Biochemist: How does this 63-residue minibinder sit on its target, a thioredoxin-related protein from Chitinophagaceae?

Target: MKKYLTLLLAMFLSGAGLVCAQSGKLPPFKIVKSDAKLYRATELPMGKPILLIYFSPDCDHCKVMMDAFFKRVHDFDKASVVMITYFPLAAVNQFVKEHKIYKYPNIITGTEGNSFFLRNYYKMTGVPFAALYDKNGNLISSYMQHVPLTELADQLHKL

Starting design: VETKEELREEEALQDVYMENFEEFMREYVENGGMSPQEAQMNIMQVRMMMEMMKRRLRRAIAA

Modelled complex:
Amino acid sequence: MKKYLTLLLAMFLSGAGLVCAQSGKLPPFKIVKSDAKLYRATELPMGKPILLIYFSPDCDHCKVMMDAFFKRVHDFDKASVVMITYFPLAAVNQFVKEHKIYKYPNIITGTEGNSFFLRNYYKMTGVPFAALYDKNGNLISSYMQHVPLTELADQLHKL
Amino acid sequence: VETKEELREEEALQDVYMENFEEFMREYVENGGMSPQEAQMNIMQVRMMMEMMKRRLRRAIAA
């Protein structure tokens, strides 16, 4: 019985807020980085494309996509790359160490925790998720479950 | 998986996530997408969930 109340609340919030927020602009996300500091969408550098990637550390498709991403990481140097999960901060720390994120100044990694804002904003039914934005924060493309890294890189290079 | 220090940090982060959610609710009200009464109800429900998570984390730290 209590499960349905929680699910109804999440569905209710999704319906009311996400329709208005999907006008094609970068959502005003708030994440916690591995240093436990808050990072807001407004802190991203102005004038750069943005690649938002939403993932789960225990997702096999996410692991395959991330392995492929880091093998060609320099294809995405022009963008601010924001890698976001909902897992606890300890999992973010583990991910940052595993991929040596410190080597890539254009990559920001964090968690939104239990807020569910981005999952509801994008109406995510699966991960990995990716959204590419131009330098003005306007949506170019988005993909769910199957993230085409070559197409994203090609789109990014035309920006 | 987590150490006790990591569990304490995650417990404190529940307050940060709650503040983020409350800020989203204020933005929806300001933009006319939700009434103040509806936003307050959603805040109350999410706060209850957040407090339950904090209690679970405290139990794990105490074990």

Structural biologist: Every structure and binding outcome here is computed, and none is measured. The binder lies on its first helix. Its Glu6, Glu9 and Glu10 meet target Pro88 to Ala90, its Leu13 and Tyr17 cover target Val32, and its Asn20, Glu23 and Phe24 gather around target Lys30.

Biochemist: Binder Leu13 touches target Val32 and Leu89, Tyr17 touches target Val32, Glu112 and Gly113, and Met53 grazes target Asn114. Does the L13Y, Y17F, M53E mutant retain, exceed or fall short of the start's binding?

Structural biologist: It is predicted to fall far short, with no reliable placement. Crowding at 13, a missing hydroxyl at 17 or the new charge could each contribute.

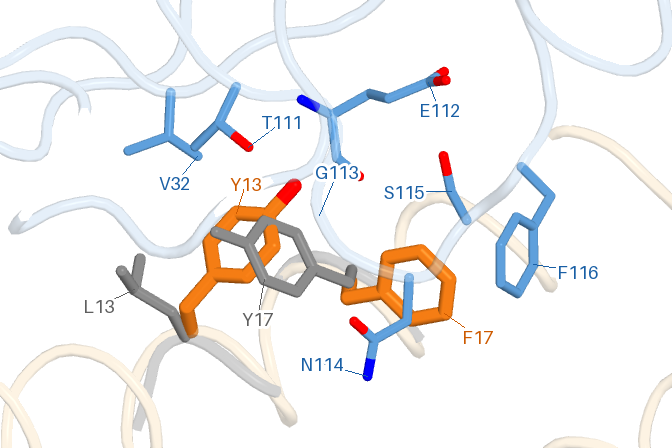
Y17F and L13Y overlaid on the starting pose near target Val32 and Glu112, with old side chains gray, new ones orange and target residues blue. The close-ups each come from a single predicted structure, whose polar contacts are dashed; some don't hold up in repeat predictions, and the text doesn't count them.

Biochemist: Binder Glu2 grazes target Ala90, Phe21 meets the target's Leu13, and Gln45 has no steady partner. Is E2I, F21Y, Q45K a gain-of-affinity combination?

Structural biologist: No, predicted affinity drops sharply. No trustworthy complex emerges, so contacts cannot single out a cause.

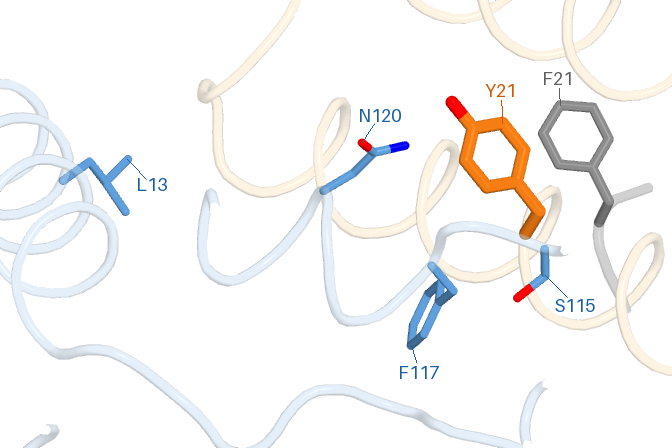
F21Y near target Leu13, Ser115 and Phe117.

Biochemist: Does E2L alone, replacing that glutamate beside target Ala90, reduce affinity?

Structural biologist: No, it raises predicted affinity and becomes the running best. The binder shifts, and its Leu2 rests against target Pro88, whose nonpolar ring plausibly suits leucine better than a carboxylate. The similar isoleucine came with other swaps that may have masked a benefit.

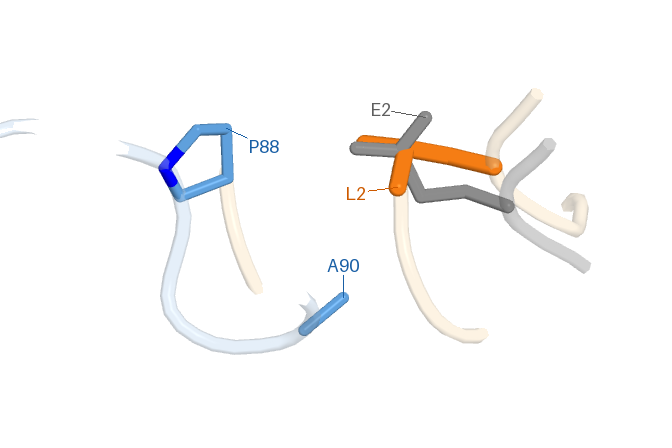
E2L near target Pro88 and Ala90.

Biochemist: Binder Asn31, at the end of the first helix, has no lasting target contact. What's the binding outcome of N31M?

Structural biologist: A predicted improvement, which carries forward. Met31 reaches target Pro28, and the pose adjusts so that binder Tyr17, Phe21 and Tyr28 gain target Thr111, Phe117 and Tyr121, respectively. A flexible, nonpolar side chain seems to help seat the whole helix.

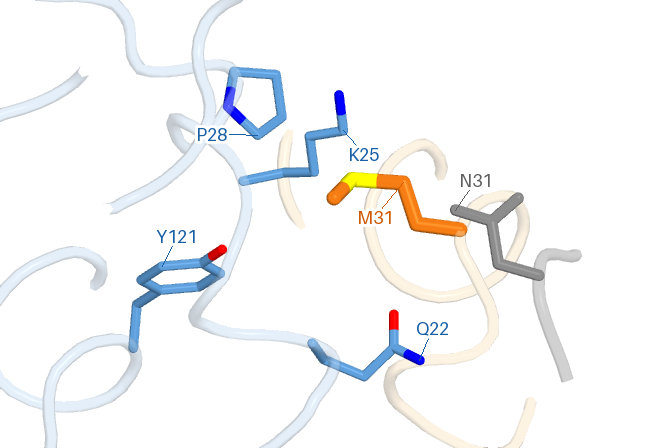
N31M near target Pro28 and Tyr121.

Biochemist: Binder Glu23 forms a salt bridge with target Lys30. True or false: with E23R, the binder no longer binds as well as the running best.

Structural biologist: True, predicted binding is far weaker, and the docking becomes uncertain. Reversing the charge probably turns attraction to the lysine into repulsion.

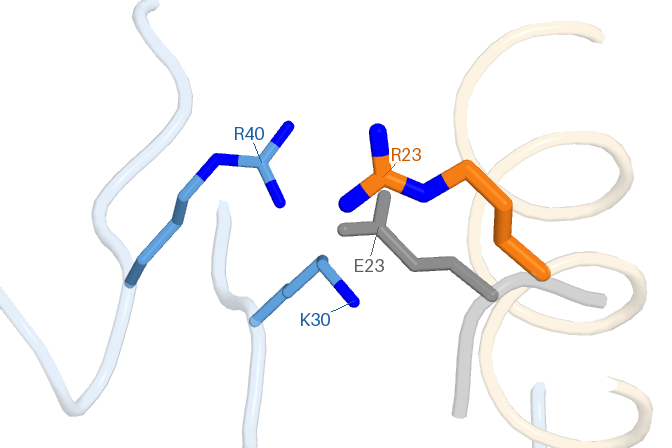
E23R near target Lys30 and Arg40.

Biochemist: Binder Tyr17 now spans target Val32 and Thr111 to Gly113. What happens to binding with Y17N?

Structural biologist: It is expected to deteriorate greatly, with no dependable pose. Asparagine is likely too short and polar to replace the ring's broad contact.

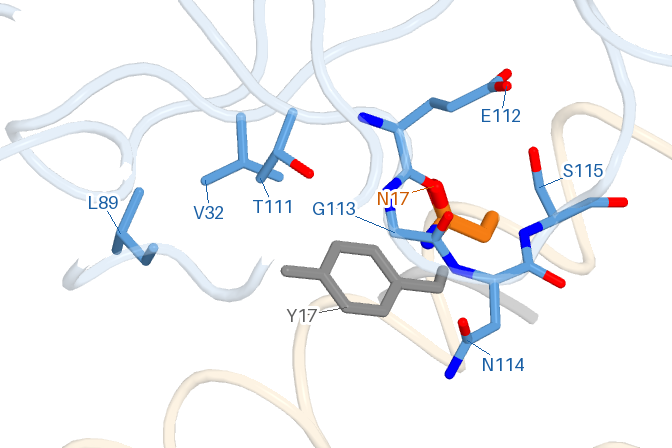
Y17N near target Val32, Thr111 and Gly113.

Biochemist: Binder Gln14 hydrogen-bonds to target Asn114, Phe24 touches target Pro28 and Phe117, and Met31 shares that proline. Does Q14Y, F24N, M31W match, beat or trail the running best?

Structural biologist: It trails far behind in the predictions, without a clear binding mode. Three contacting residues change size or polarity together, so the blame cannot be divided.

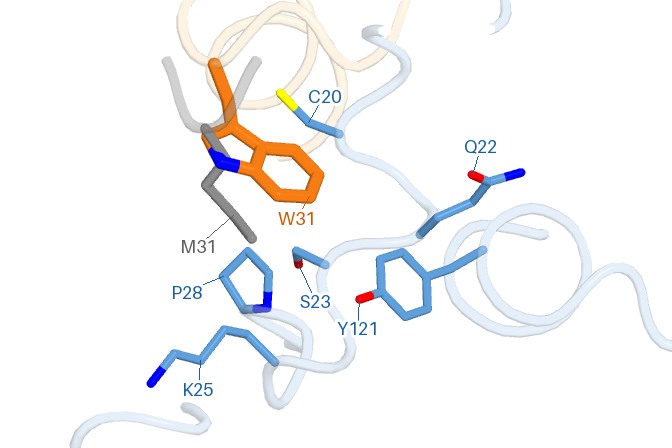
M31W near target Lys25, Pro28 and Tyr121.

Biochemist: Gln45, on the binder's second helix, lacks a steady target contact. Does Q45M gain affinity?

Structural biologist: No, computed affinity falls. Methionine finds no steady partner either, so the contacts leave this unexplained.

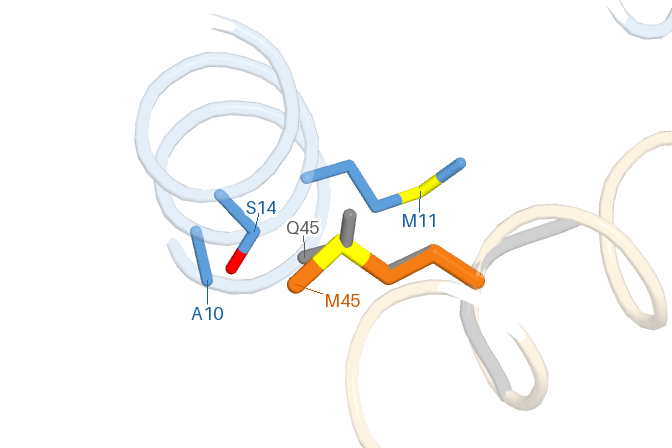
Q45M near target Ala10, Met11 and Ser14, with the old binder overlaid on the new pose.

Biochemist: Binder Glu6 leans on target Ala90. Does E6G reduce affinity?

Structural biologist: Yes, the predicted loss is large, and no convincing placement remains. Glycine removes the contacting side chain and may also loosen the helix.

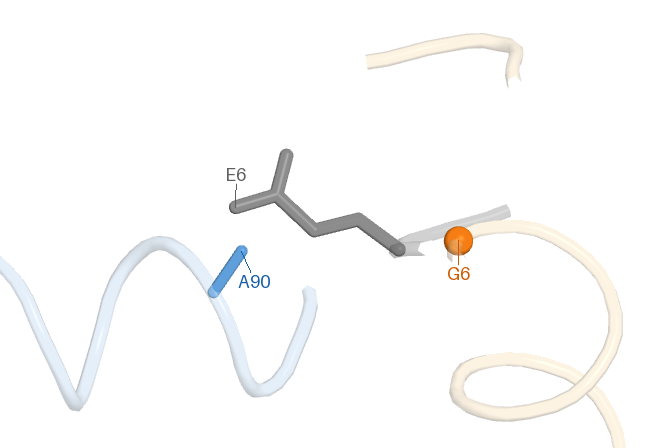
E6G overlaid on the earlier pose beside target Ala90.

Biochemist: Binder Glu10 touches target Pro88 and hydrogen-bonds to the Leu89 backbone. Binder Tyr17 still covers the target's Val32 patch, and Gln45 remains unengaged. What's the outcome of E10Q, Y17F, Q45M?

Structural biologist: A large reduction in predicted binding, with the pose unresolved. Both mutants containing Y17F fare poorly, hinting that the hydroxyl matters, but neither isolates it, and Q45M is unfavorable by itself.

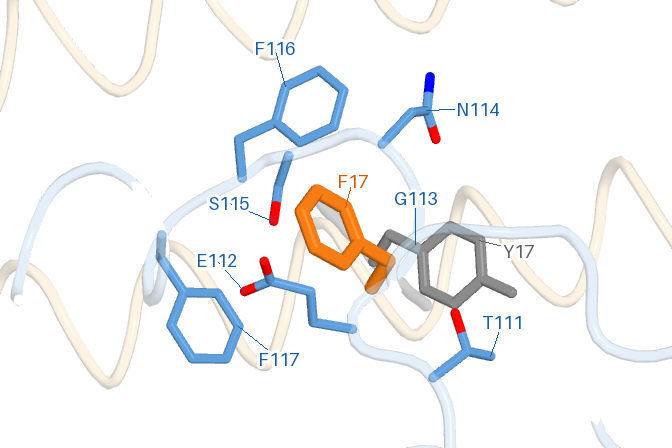
Y17F overlaid on the earlier pose near target Thr111 to Phe117.

Biochemist: Gly32, in the binder's loop, brushes target Gln22. True or false: G32F binds less well than the running best.

Structural biologist: True, as modelled. Phe32 reaches target Tyr121, but binder Val46 loses target Ser115. The turn may need glycine's flexibility to position the second helix.

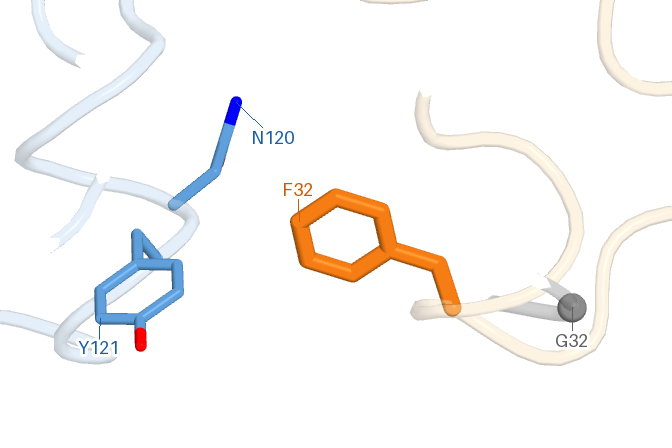
G32F near target Asn120 and Tyr121, with the old binder overlaid on the new pose.

Biochemist: Binder Glu11 has no steady partner, Phe24 sits against target Pro28 and Phe117, and Met50 against target Asn114 and Ser115. What happens with E11L, F24E, M50I?

Structural biologist: Predicted binding improves greatly, and all three swaps join the running best. Glu24 touches target Phe29, Lys30 and Phe117 and hydrogen-bonds to the Lys30 backbone, despite the like charge of target Glu112 nearby. Binder Leu11 makes no steady contact, and Ile50 only skims target Asn114. Satisfying a backbone group on the target's strand is a plausible explanation, though F24E is not isolated.

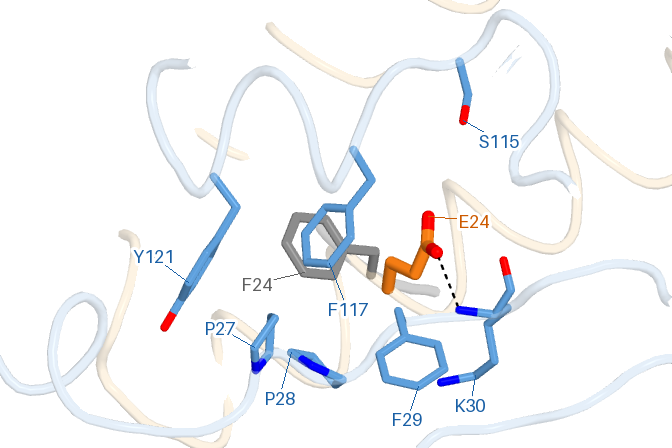
F24E near target Phe29, Lys30 and Phe117.

Biochemist: Binder Glu10 and Glu24 bond to the target backbone at Leu89 and Lys30, while Met31 covers target Pro28. Does E10K, E24D, M31A retain, exceed or fall short of the running best's binding?

Structural biologist: It is predicted to fall far short, with no credible docking. Reversed charge at 10 and shorter reach at 24 and 31 could all weaken those contacts.

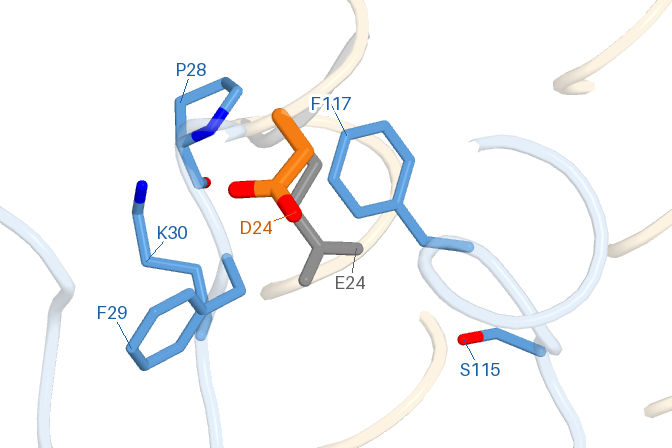
E24D overlaid on the earlier pose near target Phe29 and Lys30.

Biochemist: Binder Glu27 touches target Pro28 and forms a salt bridge with Lys30. Is E27W a gain-of-affinity swap?

Structural biologist: No, modelled affinity falls steeply. The binder shifts: Trp27 meets target Pro28 and Tyr121, and Tyr28 gains target Phe117. However, the salt bridge goes, Glu24 loses its packing against target Phe29 and Lys30, and Met31 leaves target Pro28. The bulky ring apparently costs more than it adds.

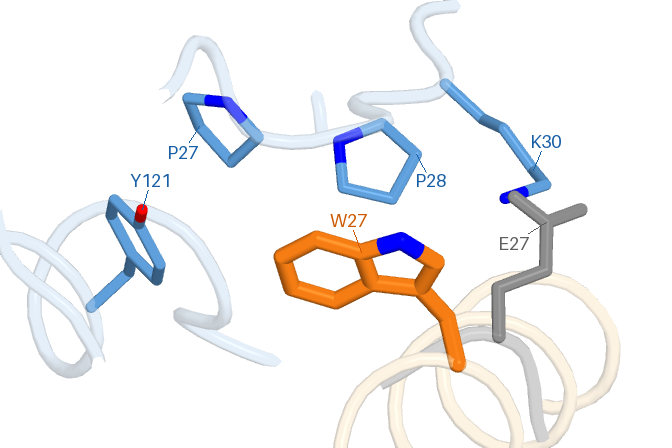
E27W near target Pro28, Lys30 and Tyr121.

Biochemist: Binder Gln14 bonds to target Asn114, which Ile50 skims, and Met31 rests on target Pro28. Does Q14E, M31D, I50M reduce affinity?

Structural biologist: Yes, the predicted drop is severe, and the placement is unreliable. Glutamate cannot donate a hydrogen bond as glutamine can, and aspartate suits a proline surface poorly; either might matter.

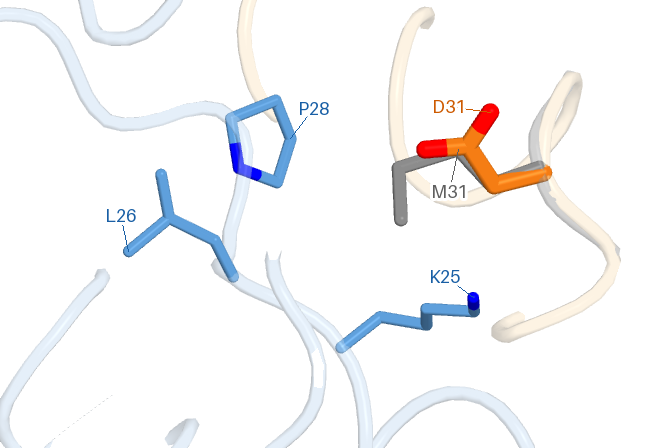
M31D overlaid on the earlier pose near target Lys25, Leu26 and Pro28.

Biochemist: Binder Glu9 brushes target Leu89 and Ala90, Arg26 has no steady partner, and Ile50 skims target Asn114. What's the outcome of E9Q, R26E, I50M?

Structural biologist: No meaningful shift in predicted binding, so the running best stands. Gln9 grazes target Leu89, and Glu26 stays unengaged. Met50 regains target Asn114 and Ser115, and binder Met49 also reaches that asparagine. These positions seem tolerant, unless opposing effects cancel.

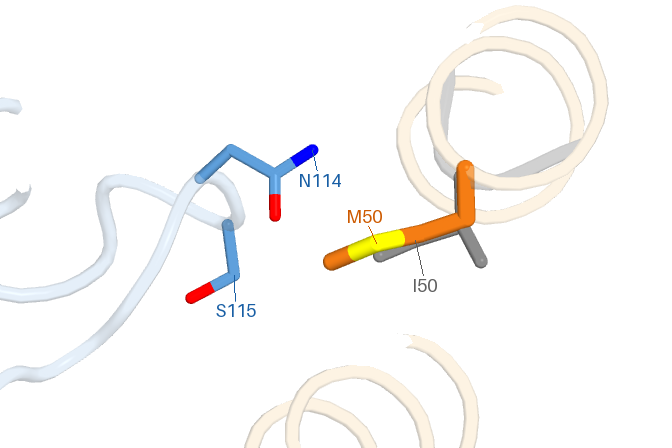
I50M near target Asn114 and Ser115.

Biochemist: Binder Glu24 touches target Phe29, Lys30 and Phe117, bonding to the Lys30 backbone. What happens to binding with E24W?

Structural biologist: It is expected to deteriorate greatly. Trp24 touches target Pro28, Phe29 and Phe117 and bonds to the Pro28 backbone instead, but the pose moves, and binder Glu27 and Met31 both lose that proline. The large ring probably displaces its neighbors.

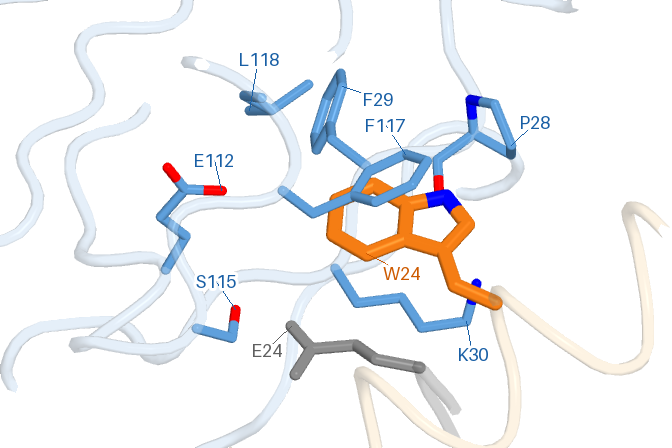
E24W near target Pro28, Phe29 and Phe117.

Biochemist: Which design ranks best overall?

Structural biologist: The one carrying E2L, E11L, F24E, N31M and M50I, with a confidently modelled interface and far better predicted binding than the start.

Its sequence: VLTKEELREELALQDVYMENFEEEMREYVEMGGMSPQEAQMNIMQVRMMIEMMKRRLRRAIAA

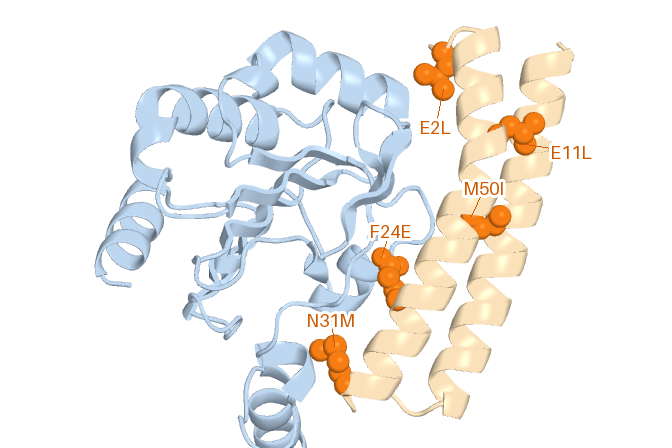
The whole final complex, with the target pale blue, the binder pale orange and side chains that differ from the start as orange spheres.

Biochemist: So what does this target want from a binder?

Structural biologist: The predictions favor nonpolar contacts with a target proline at each end of the first helix: binder Leu2 on target Pro88, and Met31 on target Pro28. Between them, they favor a broad ring, Tyr17, over target Val32 and Thr111 to Gly113, and glutamates at 23, 24 and 27. In the final model, binder Glu23 pairs with target Arg40, Glu27 with target Lys30, and Glu24 with that lysine's backbone. Binder Glu10 and Gln14 supply further hydrogen bonds, though only combined swaps test them.

The predictions disfavor a positive charge at 23, a small polar residue at 17, glycine at helical position 6, methionine at 45 and a bulky replacement for loop Gly32. They also disfavor tryptophan at 24 or 27, where new contacts come at the expense of the neighbors' hold on the target.